The starting design is a 93-residue helical minibinder modelled against PqqD, the peptide chaperone of pyrroloquinoline quinone biosynthesis, from Chloroflexota. All structures and binding effects described here are computed predictions, not experimental results.

Target: MFNLESIPTPNPDIVGRTVDNEAVLVLPVQGKVKVLNEVGTRVWELLDGNRSVKEIASALHQEYTVDQATAEEDVLEFINDLAKKEMLETI

Starting design: RIIERIESILRLLDYYEGTDFDEETLEEFRRRIVREAKEILREAEDMEYAPEIASALFSVIEGFADPDPDTIEEAIKEAKEEIEELLEELERQ

The binder lays its second and third helices across the target's valine-rich strands. From helix 2, Val34, Lys38 and Leu41 cover target valines, while Arg30, Lys38, Arg42, Glu45 and Asp46 form salt bridges. From helix 3, Pro51 meets target Gly31, Phe58 lies across the strands, and Ile61 joins Ala65 of the following loop against target Val19.

Problem. Binder Phe58 packs against target Val15, Gly16, Arg17, Val24 and Val26. What does F58E do?

Solution. It is predicted to weaken binding, so the starting design remains the running best. Glu58 reaches only Val26, and binder Lys38 and Glu45 lose some packing. A small, charged side chain probably covers this largely nonpolar patch poorly, even with Arg17 nearby.

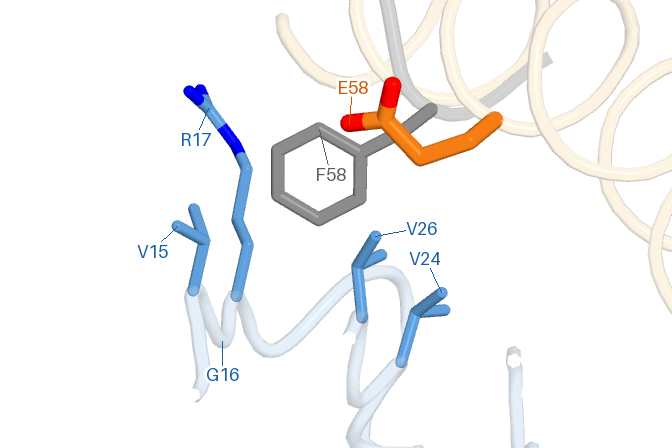
F58E beside target Val15, Gly16, Arg17, Val24 and Val26, with the old side chain gray, the new one orange and target residues blue. Dashes in these pictures mark polar contacts in a single prediction; some don't hold up in repeat predictions, and the text doesn't count them.

Problem. Binder Ser8, in helix 1, has no lasting target contact, while Pro51 rests on target Gly31. How does S8G + P51R fare?

Solution. The pair is predicted to strengthen binding and becomes the running best. Arg51 keeps the Gly31 contact and adds a hydrogen bond to the backbone of target Val29, while Gly8 stays out of the interface. Arginine's reach to that loop is a plausible reason, but neither change is tested alone.

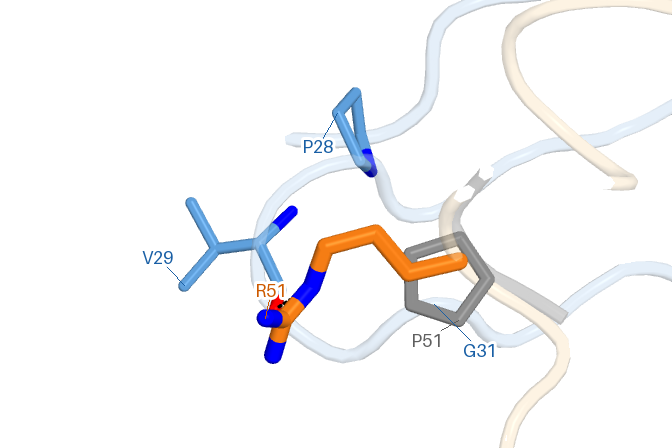
P51R with target Pro28, Val29 and Gly31.

Problem. Binder Ile2 in helix 1 and Glu82 in helix 4 both lack steady contact with the target. What follows from I2V + E82L?

Solution. Binding is predicted to weaken, and the candidate is dropped. Neither new residue engages the target, yet packing shifts around binder Lys38 and Leu41, and Glu45 loses its hydrogen bonds with target Val35 and Lys85. The effect appears indirect and cannot be assigned to either change.

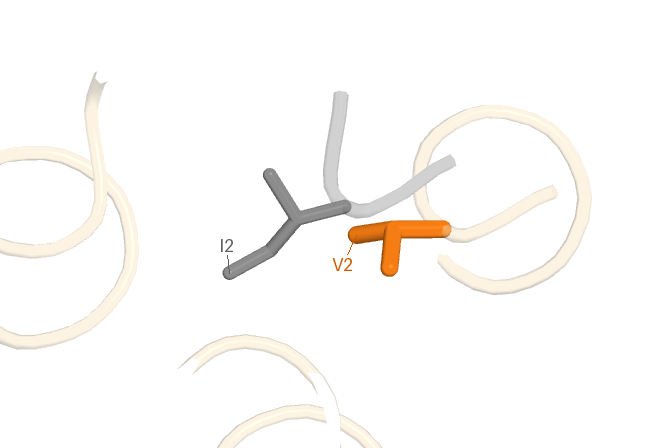
I2V, with no target residue close enough to draw.

Problem. Binder Val34, in helix 2, sits against target Val19. What happens with V34I, which adds one carbon?

Solution. This change is predicted to weaken binding greatly and is not kept. Ile34 still meets Val19, but binder Lys38 and Ala65 no longer do, and the salt bridge from binder Arg30 to target Asp20 disappears. The space around Val19 may be too tight for the larger side chain.

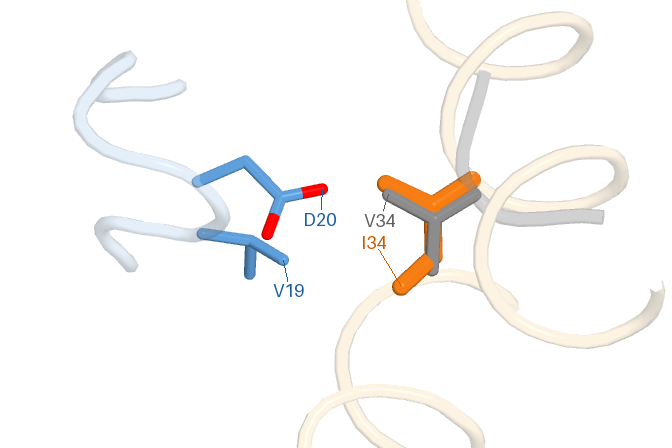
V34I with target Val19 and Asp20.

Problem. Binder Pro67 lies in the loop after helix 3, without a stable target contact. Does P67A matter?

Solution. It is predicted to weaken binding sharply, leaving no reliable placement on the target, so proline stays. Contacts do not explain this. Proline restricts the backbone and may hold this loop in a useful shape.

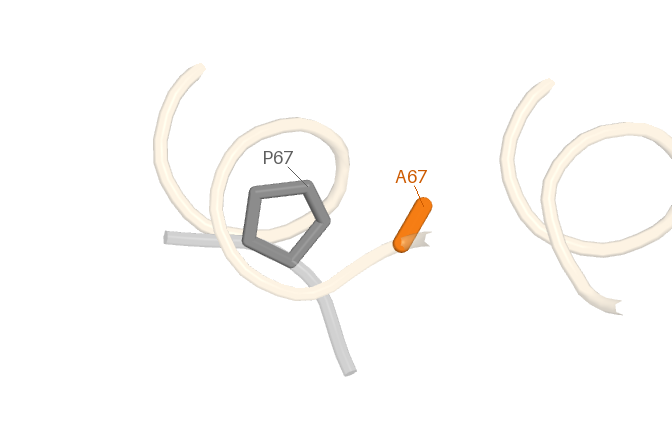
P67A, with no target residue within drawing range.

Problem. Binder Thr19 is a loop residue that does not regularly meet the target. What is the effect of T19A?

Solution. Predicted binding is essentially unchanged, and the running best stands. Ala19 also stays clear of the target. Binder Arg51 loses its hydrogen bond to target Val29, which suggests that this bond alone is not decisive.

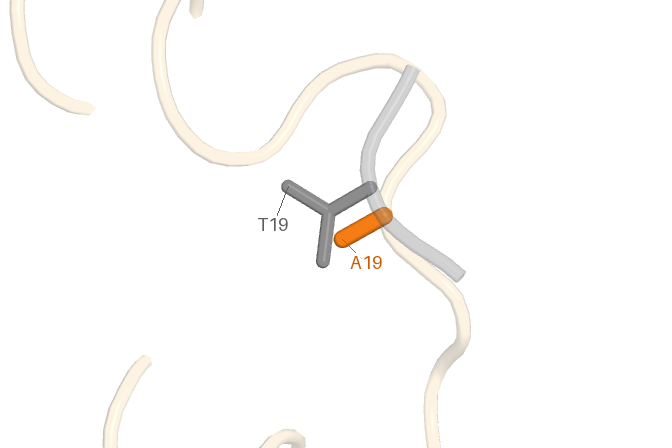
T19A, with no target residue nearby to show.

Problem. Binder Glu45 packs against target Val33 and Lys34, forms a salt bridge with Lys34, and hydrogen-bonds to the Val35 backbone and, through a backbone contact, to Lys85. Phe58 covers the patch around target Val24 and Val26. How does E45D + F58L compare?

Solution. The candidate is predicted to weaken binding severely and is set aside. Its position on the target is too uncertain to read contacts from. Aspartate keeps the charge with less reach, and leucine stays nonpolar without the broad ring, so either or both could be responsible.

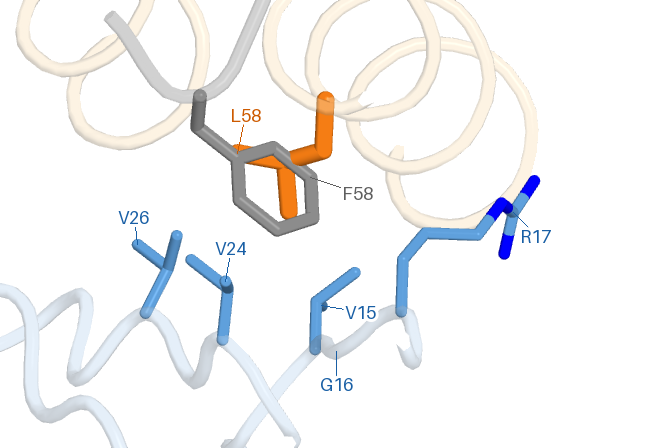
F58L with target Val15, Gly16, Arg17, Val24 and Val26.

Problem. Binder Arg42, in helix 2, forms a salt bridge with target Glu22 and leans on Val35. What does R42Y bring?

Solution. It is predicted to weaken binding greatly, with no convincing complex, and arginine stays. Tyrosine offers a packing surface but no positive charge for Glu22, and its rigid ring may fit poorly where a flexible chain lay.

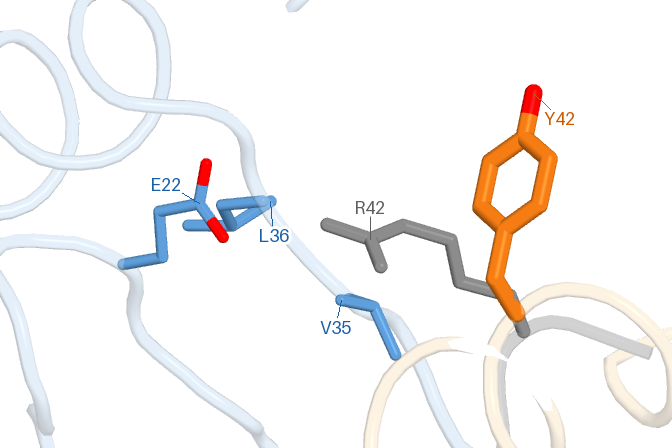
R42Y with target Glu22, Val35 and Leu36.

Problem. Binder Arg51 contacts target Gly31 and the Val29 backbone, and Phe58 spans the strands from target Val15 to Val26. What about R51F + F58I?

Solution. Together they are predicted to weaken binding drastically, and neither is kept. No dependable binding arrangement emerges. Phenylalanine cannot donate arginine's hydrogen bonds, and branched isoleucine offers less surface than a ring, but their contributions cannot be separated.

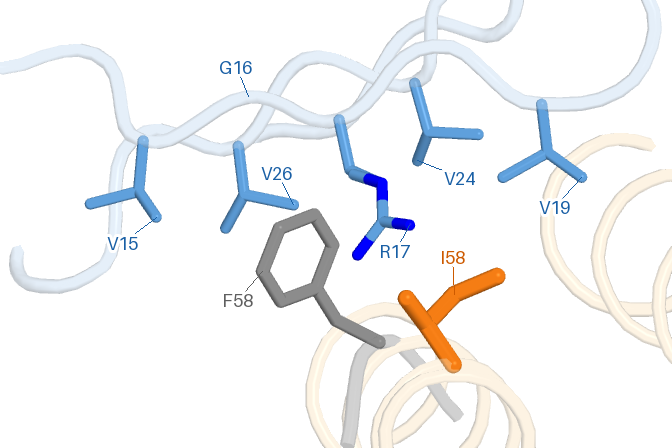
F58I laid onto the earlier design's pose, with target Val15, Gly16, Arg17, Val19, Val24 and Val26.

Problem. Binder Glu45 engages target Val33, Lys34, Val35 and Lys85, while Arg51 reaches target Val29 and Gly31. How does E45H + R51Y perform?

Solution. Binding is predicted to weaken greatly, and the running best is retained. The candidate cannot be placed with confidence. Both changes trade a flexible, charged chain for a ring, and losing the partner for Lys34 is one possible cause.

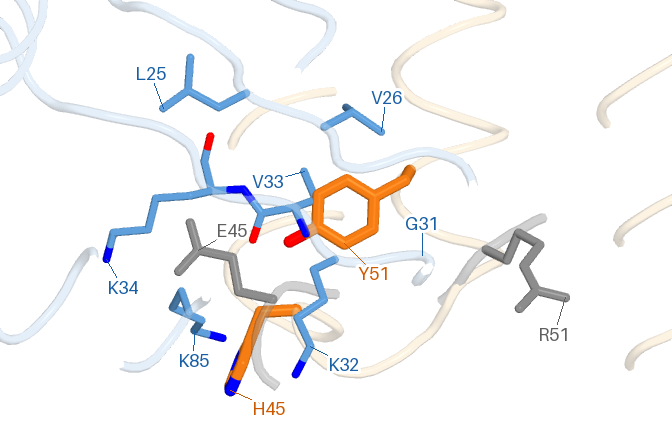
E45H + R51Y laid onto the earlier design's pose, with target Leu25, Val26, Gly31, Lys32, Val33, Lys34 and Lys85.

Problem. Binder Leu41, in helix 2, presses against target Val33. What results from L41D?

Solution. It is predicted to weaken binding heavily and is discarded, with the complex left poorly defined. Aspartate probably removes nonpolar packing while putting a charge against valine, where little can compensate for shedding water.

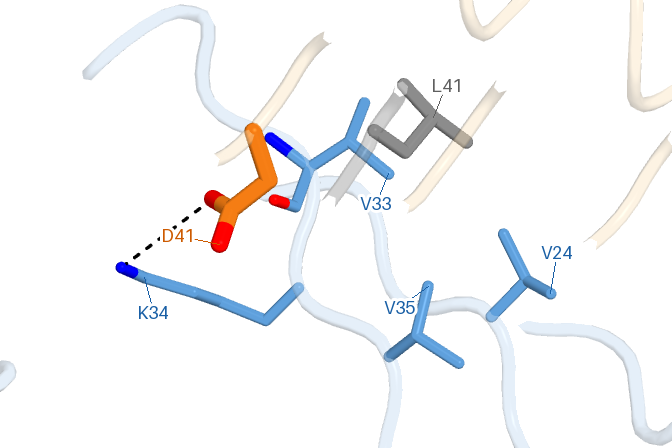
L41D with target Val24, Val33, Lys34 and Val35.

Problem. Binder Ala54, in helix 3, only grazes target Val26 and Val33. What does A54I do?

Solution. It is predicted to strengthen binding, and this candidate becomes the running best. Ile54 packs against Val26, Lys32 and Val33, apparently filling space that alanine left open. Nearby, binder Ile61 gains contact with target Val19, Lys38 shifts its packing from Val19 to Glu22 and Val35, and Arg51 leaves Gly31.

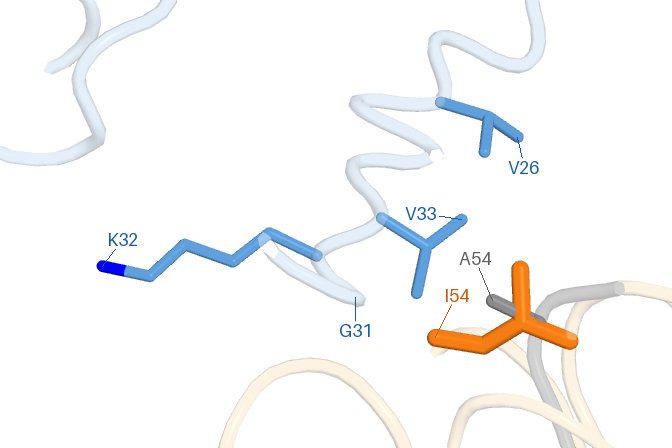
A54I with target Val26, Gly31, Lys32 and Val33.

Problem. Neither binder Asp22, in a loop, nor Glu82, in helix 4, touches the target consistently. What comes of D22S + E82L?

Solution. The pair is predicted to weaken binding greatly and is not carried forward. It has no trustworthy docked position, and direct contacts offer no explanation. E82L appears in both this and an earlier candidate with weaker predicted binding, but never alone, so its role is unresolved.

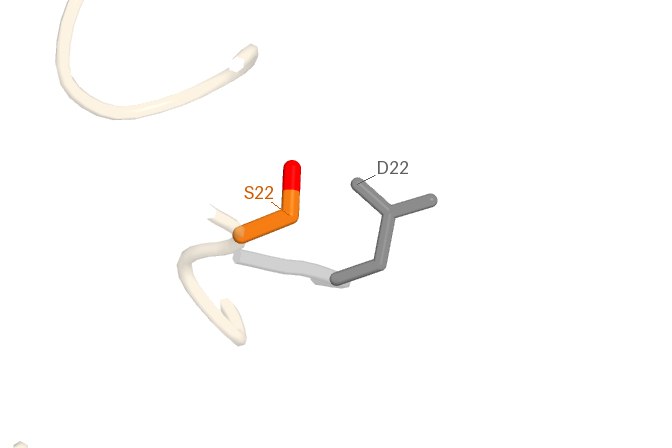
D22S laid onto the earlier design's pose, with no target residue close enough to appear.

Problem. Binder Ile54 nestles against target Val26, Lys32 and Val33. How does I54D fare?

Solution. Binding is predicted to weaken sharply, so isoleucine stays. Asp54 still touches Lys32 and Val33 and gains a hydrogen bond to the Val33 backbone, but it loses Val26, and neighbouring contacts rearrange. Taken with alanine and isoleucine, this suggests that the site values nonpolar bulk over an extra polar contact.

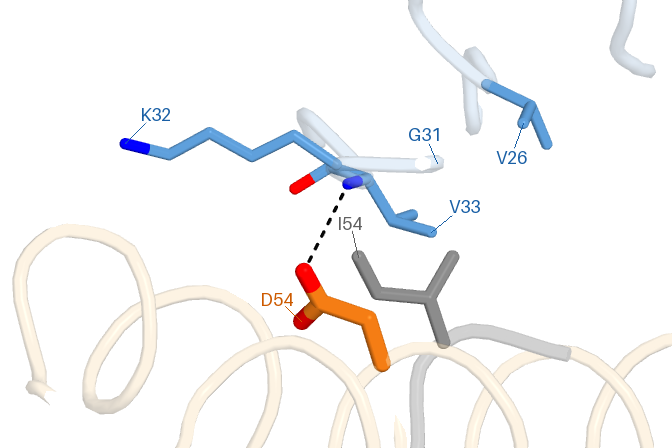
I54D with target Val26, Gly31, Lys32 and Val33.

Problem. Binder Glu17 sits in a loop with no persistent target contact. Does E17D make a difference?

Solution. Binding is predicted to stay about level, and the change is not adopted. Asp17 remains outside the interface, although binder Glu62 now packs against target Arg17. Keeping the same charge at a position free of contacts probably disturbs little.

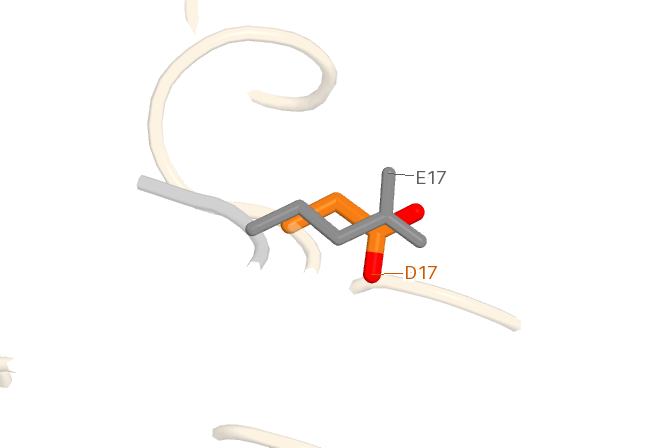
E17D, with no target residue near enough to include.

Problem. Binder Val34 rests on target Val19, and Glu62, in helix 3, just brushes target Arg17. What is the result of V34I + E62V?

Solution. The combination is predicted to weaken binding greatly, and the running best holds. Ile34 keeps Val19 and Val62 packs against Arg17, but binder Glu45 loses packing on target Val33 and Lys34 despite gaining polar contacts. V34I was costly alone and is the likely suspect, though different contacts are lost here and E62V is never isolated.

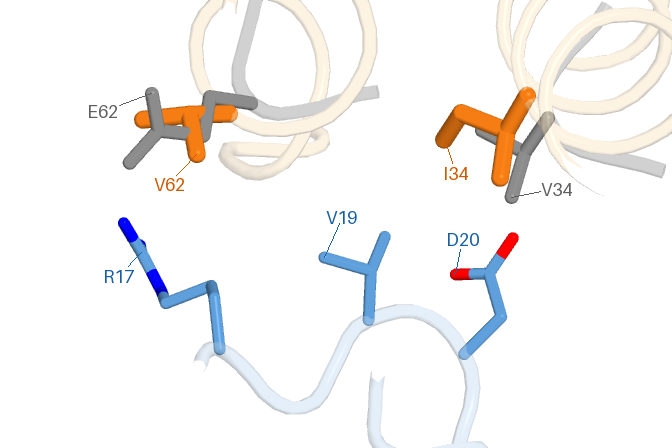
V34I + E62V with target Arg17, Val19 and Asp20.

The best design overall carries S8G + P51R + A54I. It has a confidently modelled interface and is predicted to bind much more strongly than the starting design.

Final design: RIIERIEGILRLLDYYEGTDFDEETLEEFRRRIVREAKEILREAEDMEYAREIISALFSVIEGFADPDPDTIEEAIKEAKEEIEELLEELERQ

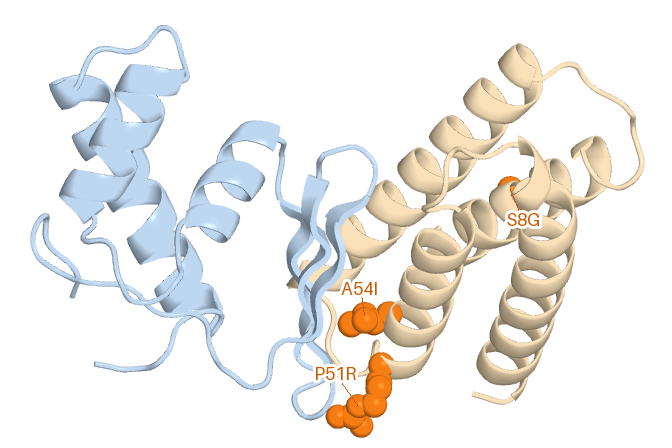
The final complex, with the target pale blue, the binder pale orange and the side chains that differ from the start as orange spheres.

For this target, the predictions favor closely fitted nonpolar side chains over the valine-rich strands. On the binder, that means Phe58 across target Val15, Gly16, Arg17, Val24 and Val26, Ile54 against Val26, Lys32 and Val33, and Leu41 on Val33. Target Val19 is enclosed by binder Val34, Ile61 and Ala65, with valine preferred to isoleucine at position 34.

Around this core, the favored design uses long, charged side chains. Binder Lys38 and Arg42 pair with target Glu22, Arg30 with Asp20, and Glu45 with Lys34, while Arg51 hydrogen-bonds to the backbone of target Pro28 and Val29. Among these, only Arg42 is tested by a single change.

The predictions argue against acidic residues at binder positions 41, 54 and 58, and against tyrosine at 42. They also favor keeping Pro67, which shows that a position can matter without touching the target.